# Editing an antibody Fv against RadC

The starting design is an antibody Fv that sits mainly on the C-terminal end of its target, the DNA repair protein RadC from an unclassified Oribacterium.

Target sequence: MYEIKEARIQLREGLPLYSSKAIKGSKDVAKLLMSEMAKLDRENIWALNLDNKLKVINYTVVAIGSIDSAPCRNADVFKAAILSNAKGIILAHNHPSGDPEPSKYDFEVTESLIASGKLLGIQVLDHLVIGNKKYYSFNEEHPEMF

Starting design: VH: QVQLQHSGGGLEQPGGSLRISCAASGFSVSDYAMSWVRQAPGKGLQWVSTILKFWETAHYADSVRGRFTVSRDTSKNMVYLQMNSLRVEDTALYYCVKLELLDEFWGQGTLVTVSS VL: DIQMTQSPATLSVSPGETVTLSCRASQSIGSFVAWYRHKAGQAPMILVSGASKRASGAPARFSGSGYGTEFTLTITSLQSEDFAVYYCLQRRGRKSTFGQGTKVEVK

Folding the sequences together gives this model.
Amino acid sequence: MYEIKEARIQLREGLPLYSSKAIKGSKDVAKLLMSEMAKLDRENIWALNLDNKLKVINYTVVAIGSIDSAPCRNADVFKAAILSNAKGIILAHNHPSGDPEPSKYDFEVTESLIASGKLLGIQVLDHLVIGNKKYYSFNEEHPEMF
Amino acid sequence: QVQLQHSGGGLEQPGGSLRISCAASGFSVSDYAMSWVRQAPGKGLQWVSTILKFWETAHYADSVRGRFTVSRDTSKNMVYLQMNSLRVEDTALYYCVKLELLDEFWGQGTLVTVSS
Amino acid sequence: DIQMTQSPATLSVSPGETVTLSCRASQSIGSFVAWYRHKAGQAPMILVSGASKRASGAPARFSGSGYGTEFTLTITSLQSEDFAVYYCLQRRGRKSTFGQGTKVEVK
Repeated sequence: MYEIKEARIQLREGLPLYSSKAIKGSKDVAKLLMSEMAKLDRENIWALNLDNKLKVINYTVVAIGSIDSAPCRNADVFKAAILSNAKGIILAHNHPSGDPEPSKYDFEVTESLIASGKLLGIQVLDHLVIGNKKYYSFNEEHPEMF
Repeated sequence: QVQLQHSGGGLEQPGGSLRISCAASGFSVSDYAMSWVRQAPGKGLQWVSTILKFWETAHYADSVRGRFTVSRDTSKNMVYLQMNSLRVEDTALYYCVKLELLDEFWGQGTLVTVSS
Repeated sequence: DIQMTQSPATLSVSPGETVTLSCRASQSIGSFVAWYRHKAGQAPMILVSGASKRASGAPARFSGSGYGTEFTLTITSLQSEDFAVYYCLQRRGRKSTFGQGTKVEVK
């Protein structure tokens, strides 16, 4: 006879973000994240988890370190979204250089996340690259991907 | 089955206004970016505008920015192009396009003629 | 703005031939190119996206290649429906630009 334990799942809250404005597009997301992410000295990958009315439920810090050298797994992104009961996500990462131009790897990650999101029923609304007072939105620049 | 049905084309004078429409069936206009592309008589294709998925964000060719507005009505499953301050060079067959990476769908087009 | 220049302007060929159409961008656009076939009296049809990815409804005889500024569309074994005008389109950013078109006509 051996013990089979119940797995219990808990979402703990960390540090808050503050916004005075509802999110209505990629520019609003950039304004929300710019003050926090542009100053970071390393690449950070964050996800905003959204409900079915496109309101932000919470955010998660998915990874710290280079997106192309640290694994940004689809599972890590969607695990947080699933636990938050999200219907959509917005992925964001910063470039410490201040230049928001995406890398080839950023395109590969975006395509992979969109495909996984379709399978899971969790829409990928956008992927933002945060630079110094500038941002890049994959949805705005490549709407055919979405 | 995906379909895009055009309406609203016709003759207008320079400086006038016209709204052309694209009715979608077989998919929701809120689930895809939608574009307008036009072809003037004897000319090639010209991209006009794109309305993004999810929000109201839209992009425009420089030749129409400030004069044209693309929008959608999800309750009627329609995409619109409001054309103001029309010019003779806006004369074209206007196509509505459902954007997708590997599977775009184009409507048959509607003719807009701008002449005195 | 990014200009797309297609060549040749017109190509006269026989059914069954293999042809290559060219498209050049005025600046690097990576792989963000689509190709379209436009037959008279019909809506344009996408053939290739992302420079080399064949569209779902496009026949296997169509293939694309290129990166940066130089792009090609190859049509093997031309069929009667392939006598049409072909356009390339750049999608590097928020604004898209078509090339002026290449007319493929029967010899």

Numbering is sequential along each chain. Heavy-chain A33, T50 and L52 gather around target P143, while heavy-chain F54 and W55 cover a patch around target L125 and G25. Light-chain K53, R92 and R94 form salt bridges with target glutamates. All structures and binding outcomes here are predictions from modeling, not measurements.

## 1. Heavy-chain L52Y + L101Y

What happens when two interface leucines become tyrosines?

Result: Computed binding goes down sharply. Heavy-chain L52 lies against target N139, E140 and P143, and heavy-chain L101 shares a backbone hydrogen bond with target E144. The variant has no reliably modeled placement, so contacts cannot explain the loss. The starting design remains the incumbent, the best so far.

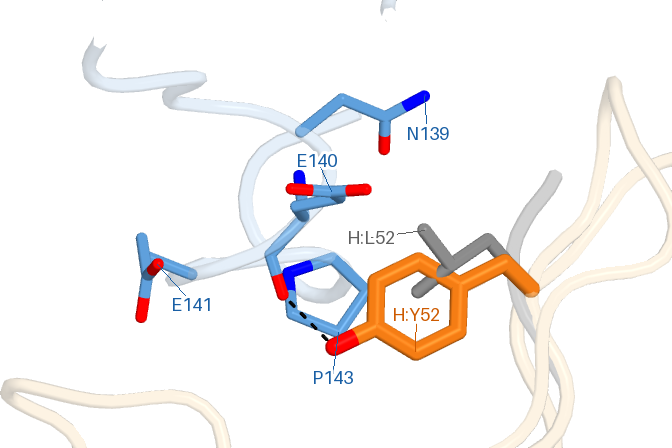
Heavy-chain L52Y near target N139, E140 and P143, with the old side chain gray, the new one orange and target residues blue. Here and below, any dashes link polar atoms that lie close in one sampled model; a bond that most other predictions lack is treated as absent in the text.

## 2. Heavy-chain W55N + light-chain F32N

Can asparagines replace two aromatic residues?

Result: The calculation strongly disfavors this variant. Heavy-chain N55 hydrogen-bonds to target S26 and N139 but gives up tryptophan's contacts with target K24, I90 and L125. Light-chain N32 bonds to target H142 but loses F107. The new bonds probably do not repay the lost ring packing.

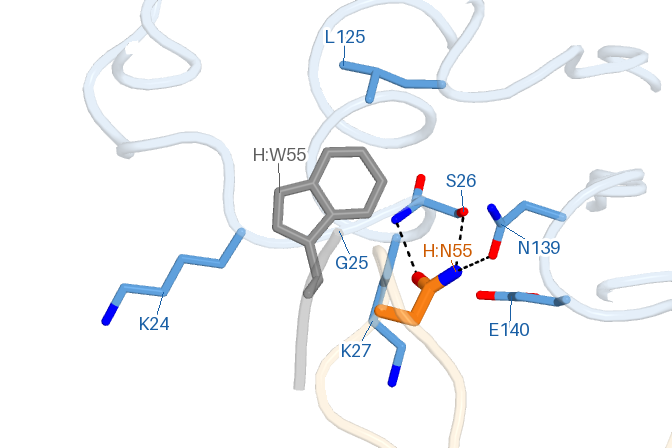
Heavy-chain W55N with target G25, S26, L125 and N139.

## 3. Heavy-chain L52G + light-chain R92L

What follows from removing one side chain and one charge?

Result: The pair is predicted to weaken binding. Heavy-chain G52 only grazes target P143, and light-chain L92 exchanges the salt bridge with target E101 for a hydrogen bond from its backbone to target H142. Either uncovering the proline or losing the charge pair could contribute.

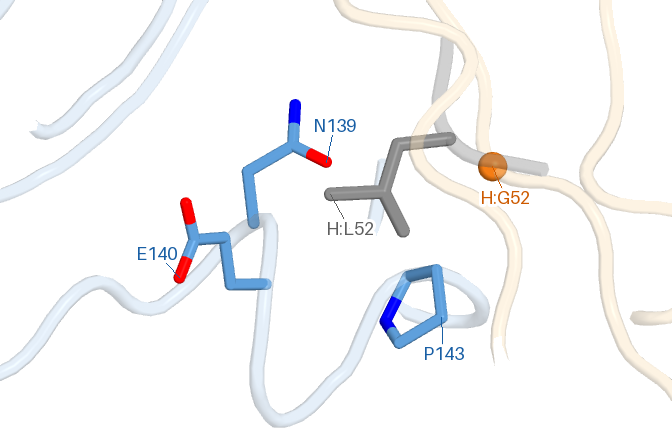
Heavy-chain L52G with target N139, E140 and P143.

## 4. Heavy-chain H59Y + light-chain R91I

How do tyrosine and isoleucine fare beside the target's acidic end?

Result: This variant is expected to be a weaker binder. Heavy-chain Y59 still rests against target E140 but lacks histidine's bond to its backbone. Light-chain I91 no longer bonds to target H142 and makes only faint contact. Heavy-chain L52 and K53 also lose target N139, suggesting a broader loosening.

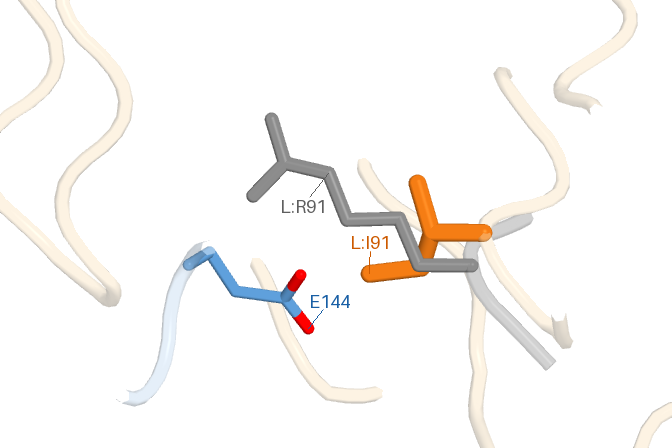
Light-chain R91I with target E144.

## 5. Heavy-chain W55Y + E100G

What do a smaller ring and a glycine do together?

Result: Computed binding goes up, and the variant becomes the incumbent. Heavy-chain Y55 leaves target I90 and L125 for D126, N139 and E140, hydrogen-bonding to D126. A ring with a hydroxyl plausibly suits this polar surface. Heavy-chain position 100 scarcely meets target E144 before or after, though removing its charge may ease repulsion. Neither edit can be credited alone.

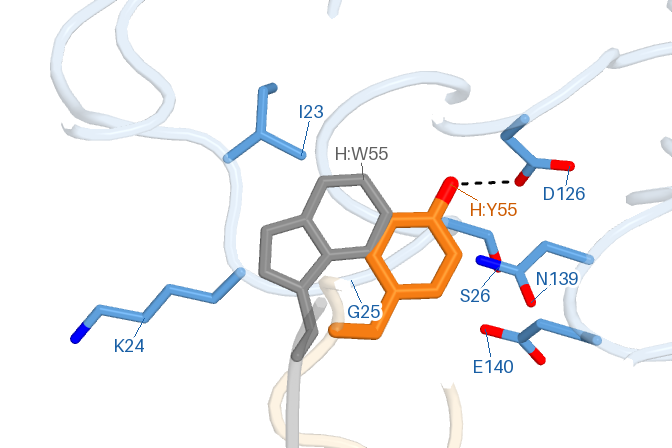
Heavy-chain W55Y with target G25, S26, D126 and N139.

## 6. Heavy-chain F54V + L99F

What if one loop loses a ring and another gains one?

Result: The edits are predicted to weaken binding greatly. In the incumbent, heavy-chain F54 covers target Q123, V124 and L125, and heavy-chain L99 meets target E144. The variant cannot be placed with confidence, so lost packing and crowding are only guesses.

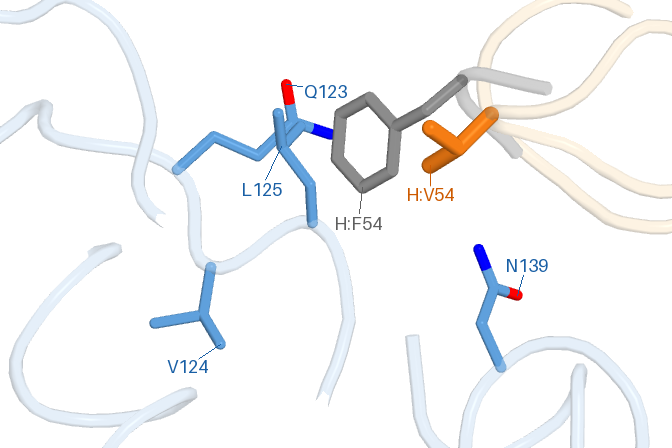
Heavy-chain F54V with target Q123, V124 and L125.

## 7. Heavy-chain L52E + L101Y

How do glutamate and tyrosine compare with these leucines?

Result: Computed binding goes far down. Heavy-chain Y101 keeps the backbone bond to target E144, adds a hydrogen bond to E111 and touches M145. However, heavy-chain E52 puts a negative charge beside target E140, and neighboring heavy-chain K53 loses its bond to target N139. Repulsion may outweigh the added contacts, though the tyrosine is not cleared of blame.

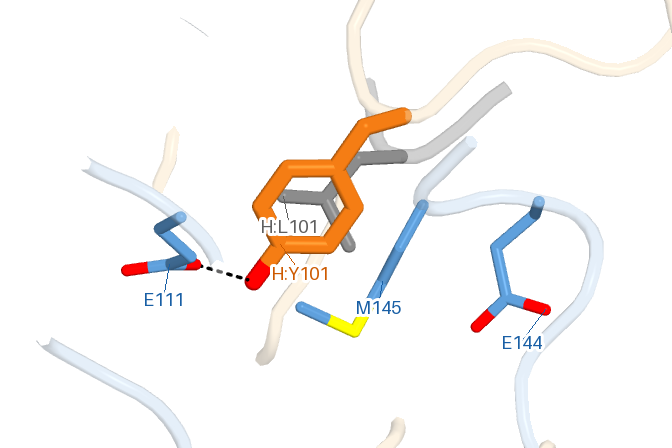
Heavy-chain L101Y with target E111, E144 and M145.

## 8. Heavy-chain K53A + light-chain S96K

What if one chain loses a lysine and the other gains one?

Result: The calculation favors this variant, making it the incumbent. Heavy-chain A53 gives up target F146 but keeps its own backbone bond to target N139. Light-chain K96 reaches the backbone of target E141, where serine had no lasting contact. Heavy-chain D31 also gains a bond to target Q123, and heavy-chain L99 meets target P143. The loops may settle more snugly, through either edit or both.

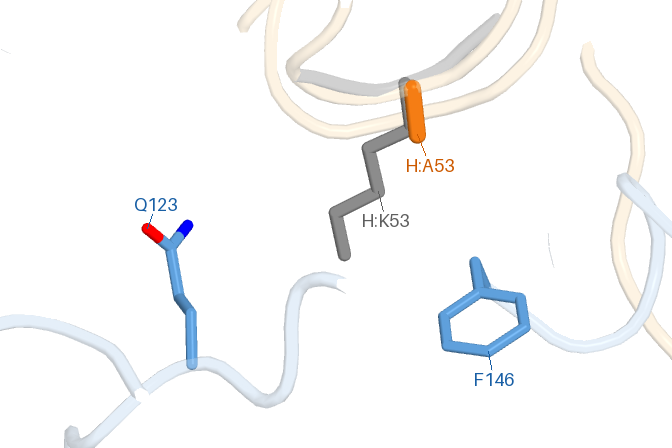
Heavy-chain K53A with target Q123 and F146.

## 9. Heavy-chain L101A + light-chain K96Q

What comes of trimming a leucine and neutralizing the new lysine?

Result: Computed binding is about unchanged, so the incumbent stays. Heavy-chain A101 loses target E111 but retains the backbone bond with target E144, which needs no long side chain. Light-chain Q96 loses the bond to target E141. Neither lost contact appears essential.

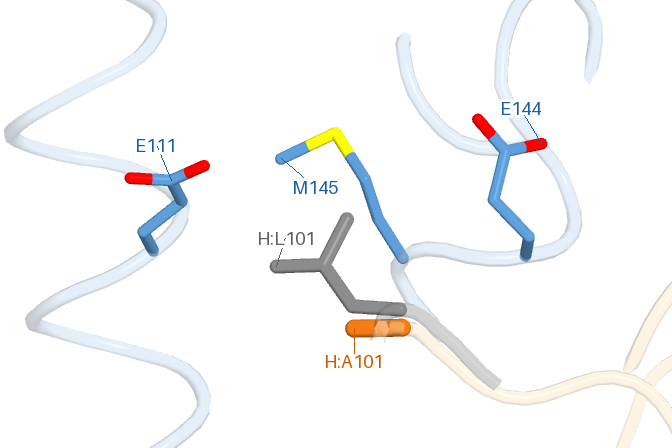
Heavy-chain L101A with target E111, E144 and M145.

## 10. Heavy-chain Y55F + light-chain S31D

Does removing a ring hydroxyl while adding an aspartate matter?

Result: The calculation has no clear preference, and the incumbent holds. Heavy-chain F55 loses the bond to target D126 but meets target L54 and L125, so nonpolar packing may compensate. Light-chain position 31 has no stable target contact in either form.

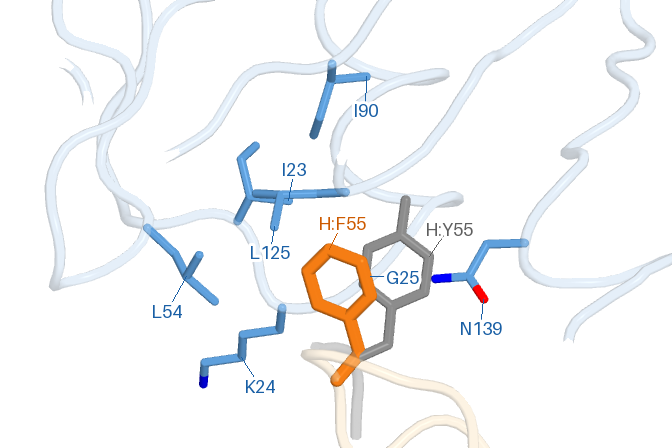
Heavy-chain Y55F with target I23, K24, G25, L54 and L125.

## 11. Light-chain F32V + K53R

What do a smaller nonpolar residue and a different positive one change?

Result: Predicted binding stays level, and neither edit is kept. Light-chain V32 loses target F107 but still touches H142. Light-chain R53 preserves the salt bridge to target E111, suggesting that either positive side chain serves.

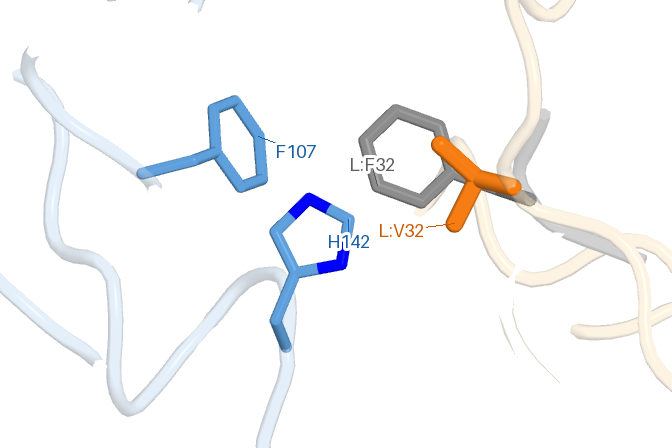
Light-chain F32V with target F107 and H142.

## 12. Light-chain F32L + G93F

What if the light chain carries its phenylalanine elsewhere?

Result: This variant is expected to bind about as well as the incumbent, which remains. Light-chain L32 keeps target F107 and loses H142, so touching both seems unnecessary. Light-chain G93 only brushes target E141, and the replacing ring finds no steady partner.

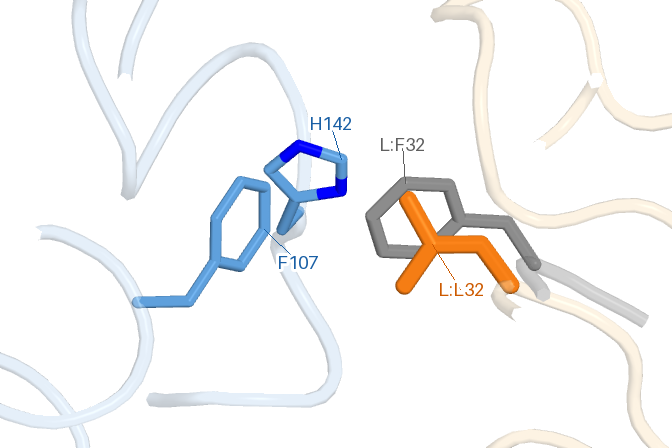
Light-chain F32L with target F107 and H142.

## 13. Heavy-chain A53Y + light-chain R91H

How does the interface respond to a new ring on each chain?

Result: Computed binding goes down. Heavy-chain Y53 bonds to target Q123 and touches L125 and F146, but its backbone bond to target N139 disappears. Heavy-chain D31 and F54 both lose target Q123, so tyrosine may displace its neighbors. Light-chain H91 keeps the bond to target H142 and trades packing against E144 for a hydrogen bond; its share is unknown.

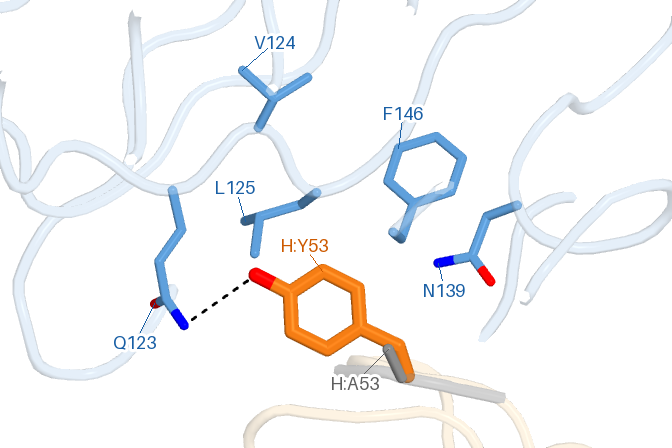
Heavy-chain A53Y with target Q123, L125, N139 and F146.

## 14. Light-chain F32N + K96R

What do asparagine and arginine bring to these positions?

Result: Computed binding hardly moves, leaving the incumbent in place. Light-chain N32 loses target F107 and only skims H142. Light-chain R96 trades the bond to target E141 for contact with P143 and a salt bridge to E144. That may offset other losses, including the light-chain R91 bond to target H142 and the light-chain R92 bridge to target E101.

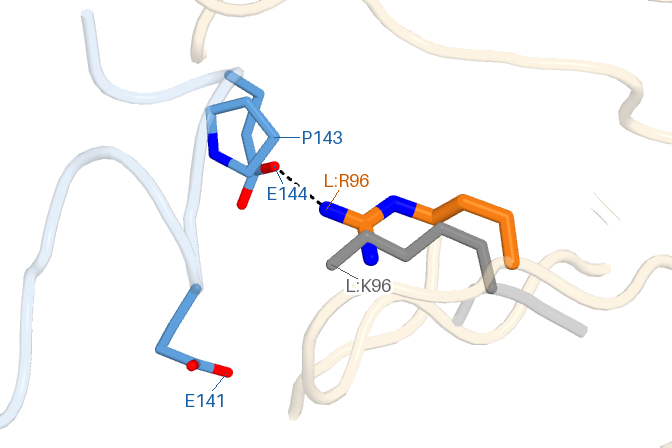
Light-chain K96R with target E141, P143 and E144.

## 15. Heavy-chain D31E + L52K

What happens with a longer acid and a lysine near target E140?

Result: The variant is disfavored by the calculation. Heavy-chain E31 keeps the bond to target Q123. Heavy-chain K52 bonds to the backbone of target E140 but forms no salt bridge and loses N139 and P143. Leucine's fit seems more useful here than an opposing charge.

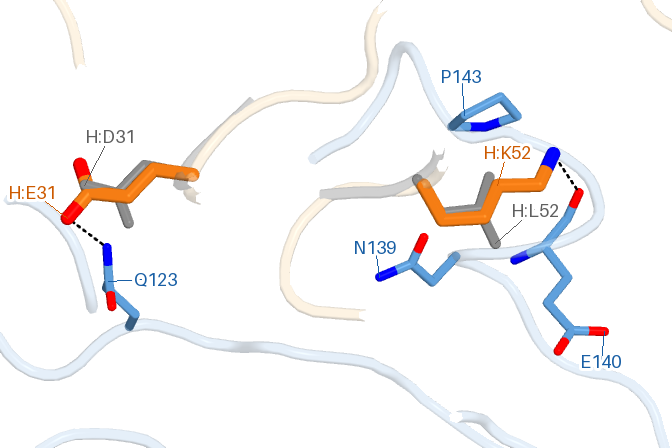
Heavy-chain D31E + L52K with target Q123, N139, E140 and P143.

## 16. Heavy-chain F54T + light-chain G93N

How do two small polar residues fare?

Result: They are predicted to weaken binding. Heavy-chain T54 keeps target L125 and bonds to N139, but loses Q123 and F146. Heavy-chain D31 and A53 lose their hydrogen bonds to the target too. Light-chain N93, like glycine, hardly reaches target E141, so the missing ring is a plausible but unproven cause.

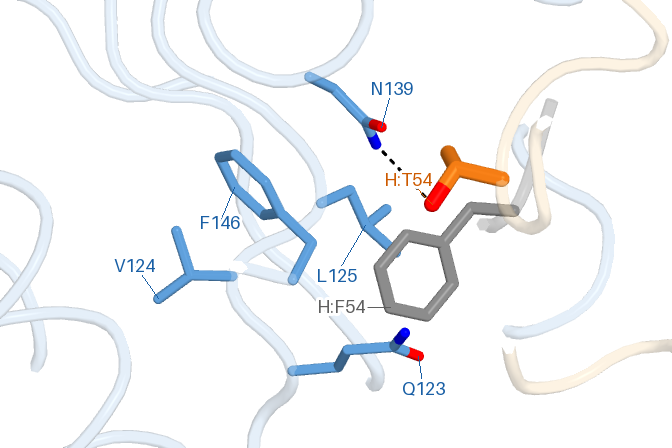
Heavy-chain F54T with target Q123, L125, N139 and F146.

## What this target wants from a binder

The best design overall is variant 8, carrying heavy-chain K53A + W55Y + E100G and light-chain S96K. Its interface is modeled with confidence, and it is expected to be a much stronger binder than the start.

Final design: VH: QVQLQHSGGGLEQPGGSLRISCAASGFSVSDYAMSWVRQAPGKGLQWVSTILAFYETAHYADSVRGRFTVSRDTSKNMVYLQMNSLRVEDTALYYCVKLGLLDEFWGQGTLVTVSS VL: DIQMTQSPATLSVSPGETVTLSCRASQSIGSFVAWYRHKAGQAPMILVSGASKRASGAPARFSGSGYGTEFTLTITSLQSEDFAVYYCLQRRGRKKTFGQGTKVEVK

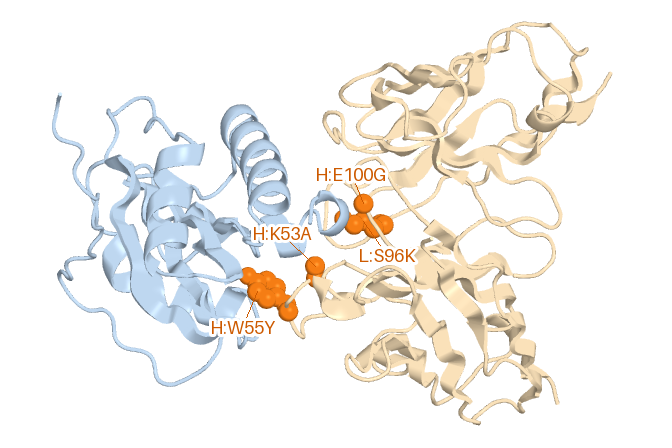
The final complex, with the target pale blue, the binder pale orange and side chains that differ from the start as orange spheres.

Because the edits come in pairs, single-position preferences are inferences. On the heavy chain, the predictions favor leucine at 52 against target P143, a small residue at 53 with its backbone bonded to target N139, and phenylalanine at 54 over target Q123 and L125. They favor tyrosine or phenylalanine at heavy-chain 55 beside target G25, together with glycine at heavy-chain 100. Heavy-chain 101 holds target E144 through its backbone, with leucine or alanine.

On the light chain, the favored design presents positive side chains at 53, 92, 94 and 96 to a glutamate-rich surface, although not every charge appears essential and 94 is untested. Light-chain 32 tolerates smaller residues.

The predictions disfavor variants that put a charge, glycine or tyrosine at heavy-chain 52, add tyrosine at heavy-chain 53 or 101, remove the ring at heavy-chain 54 or 55, or replace light-chain R91. New hydrogen bonds often fail to raise computed binding when they come at the cost of existing packing.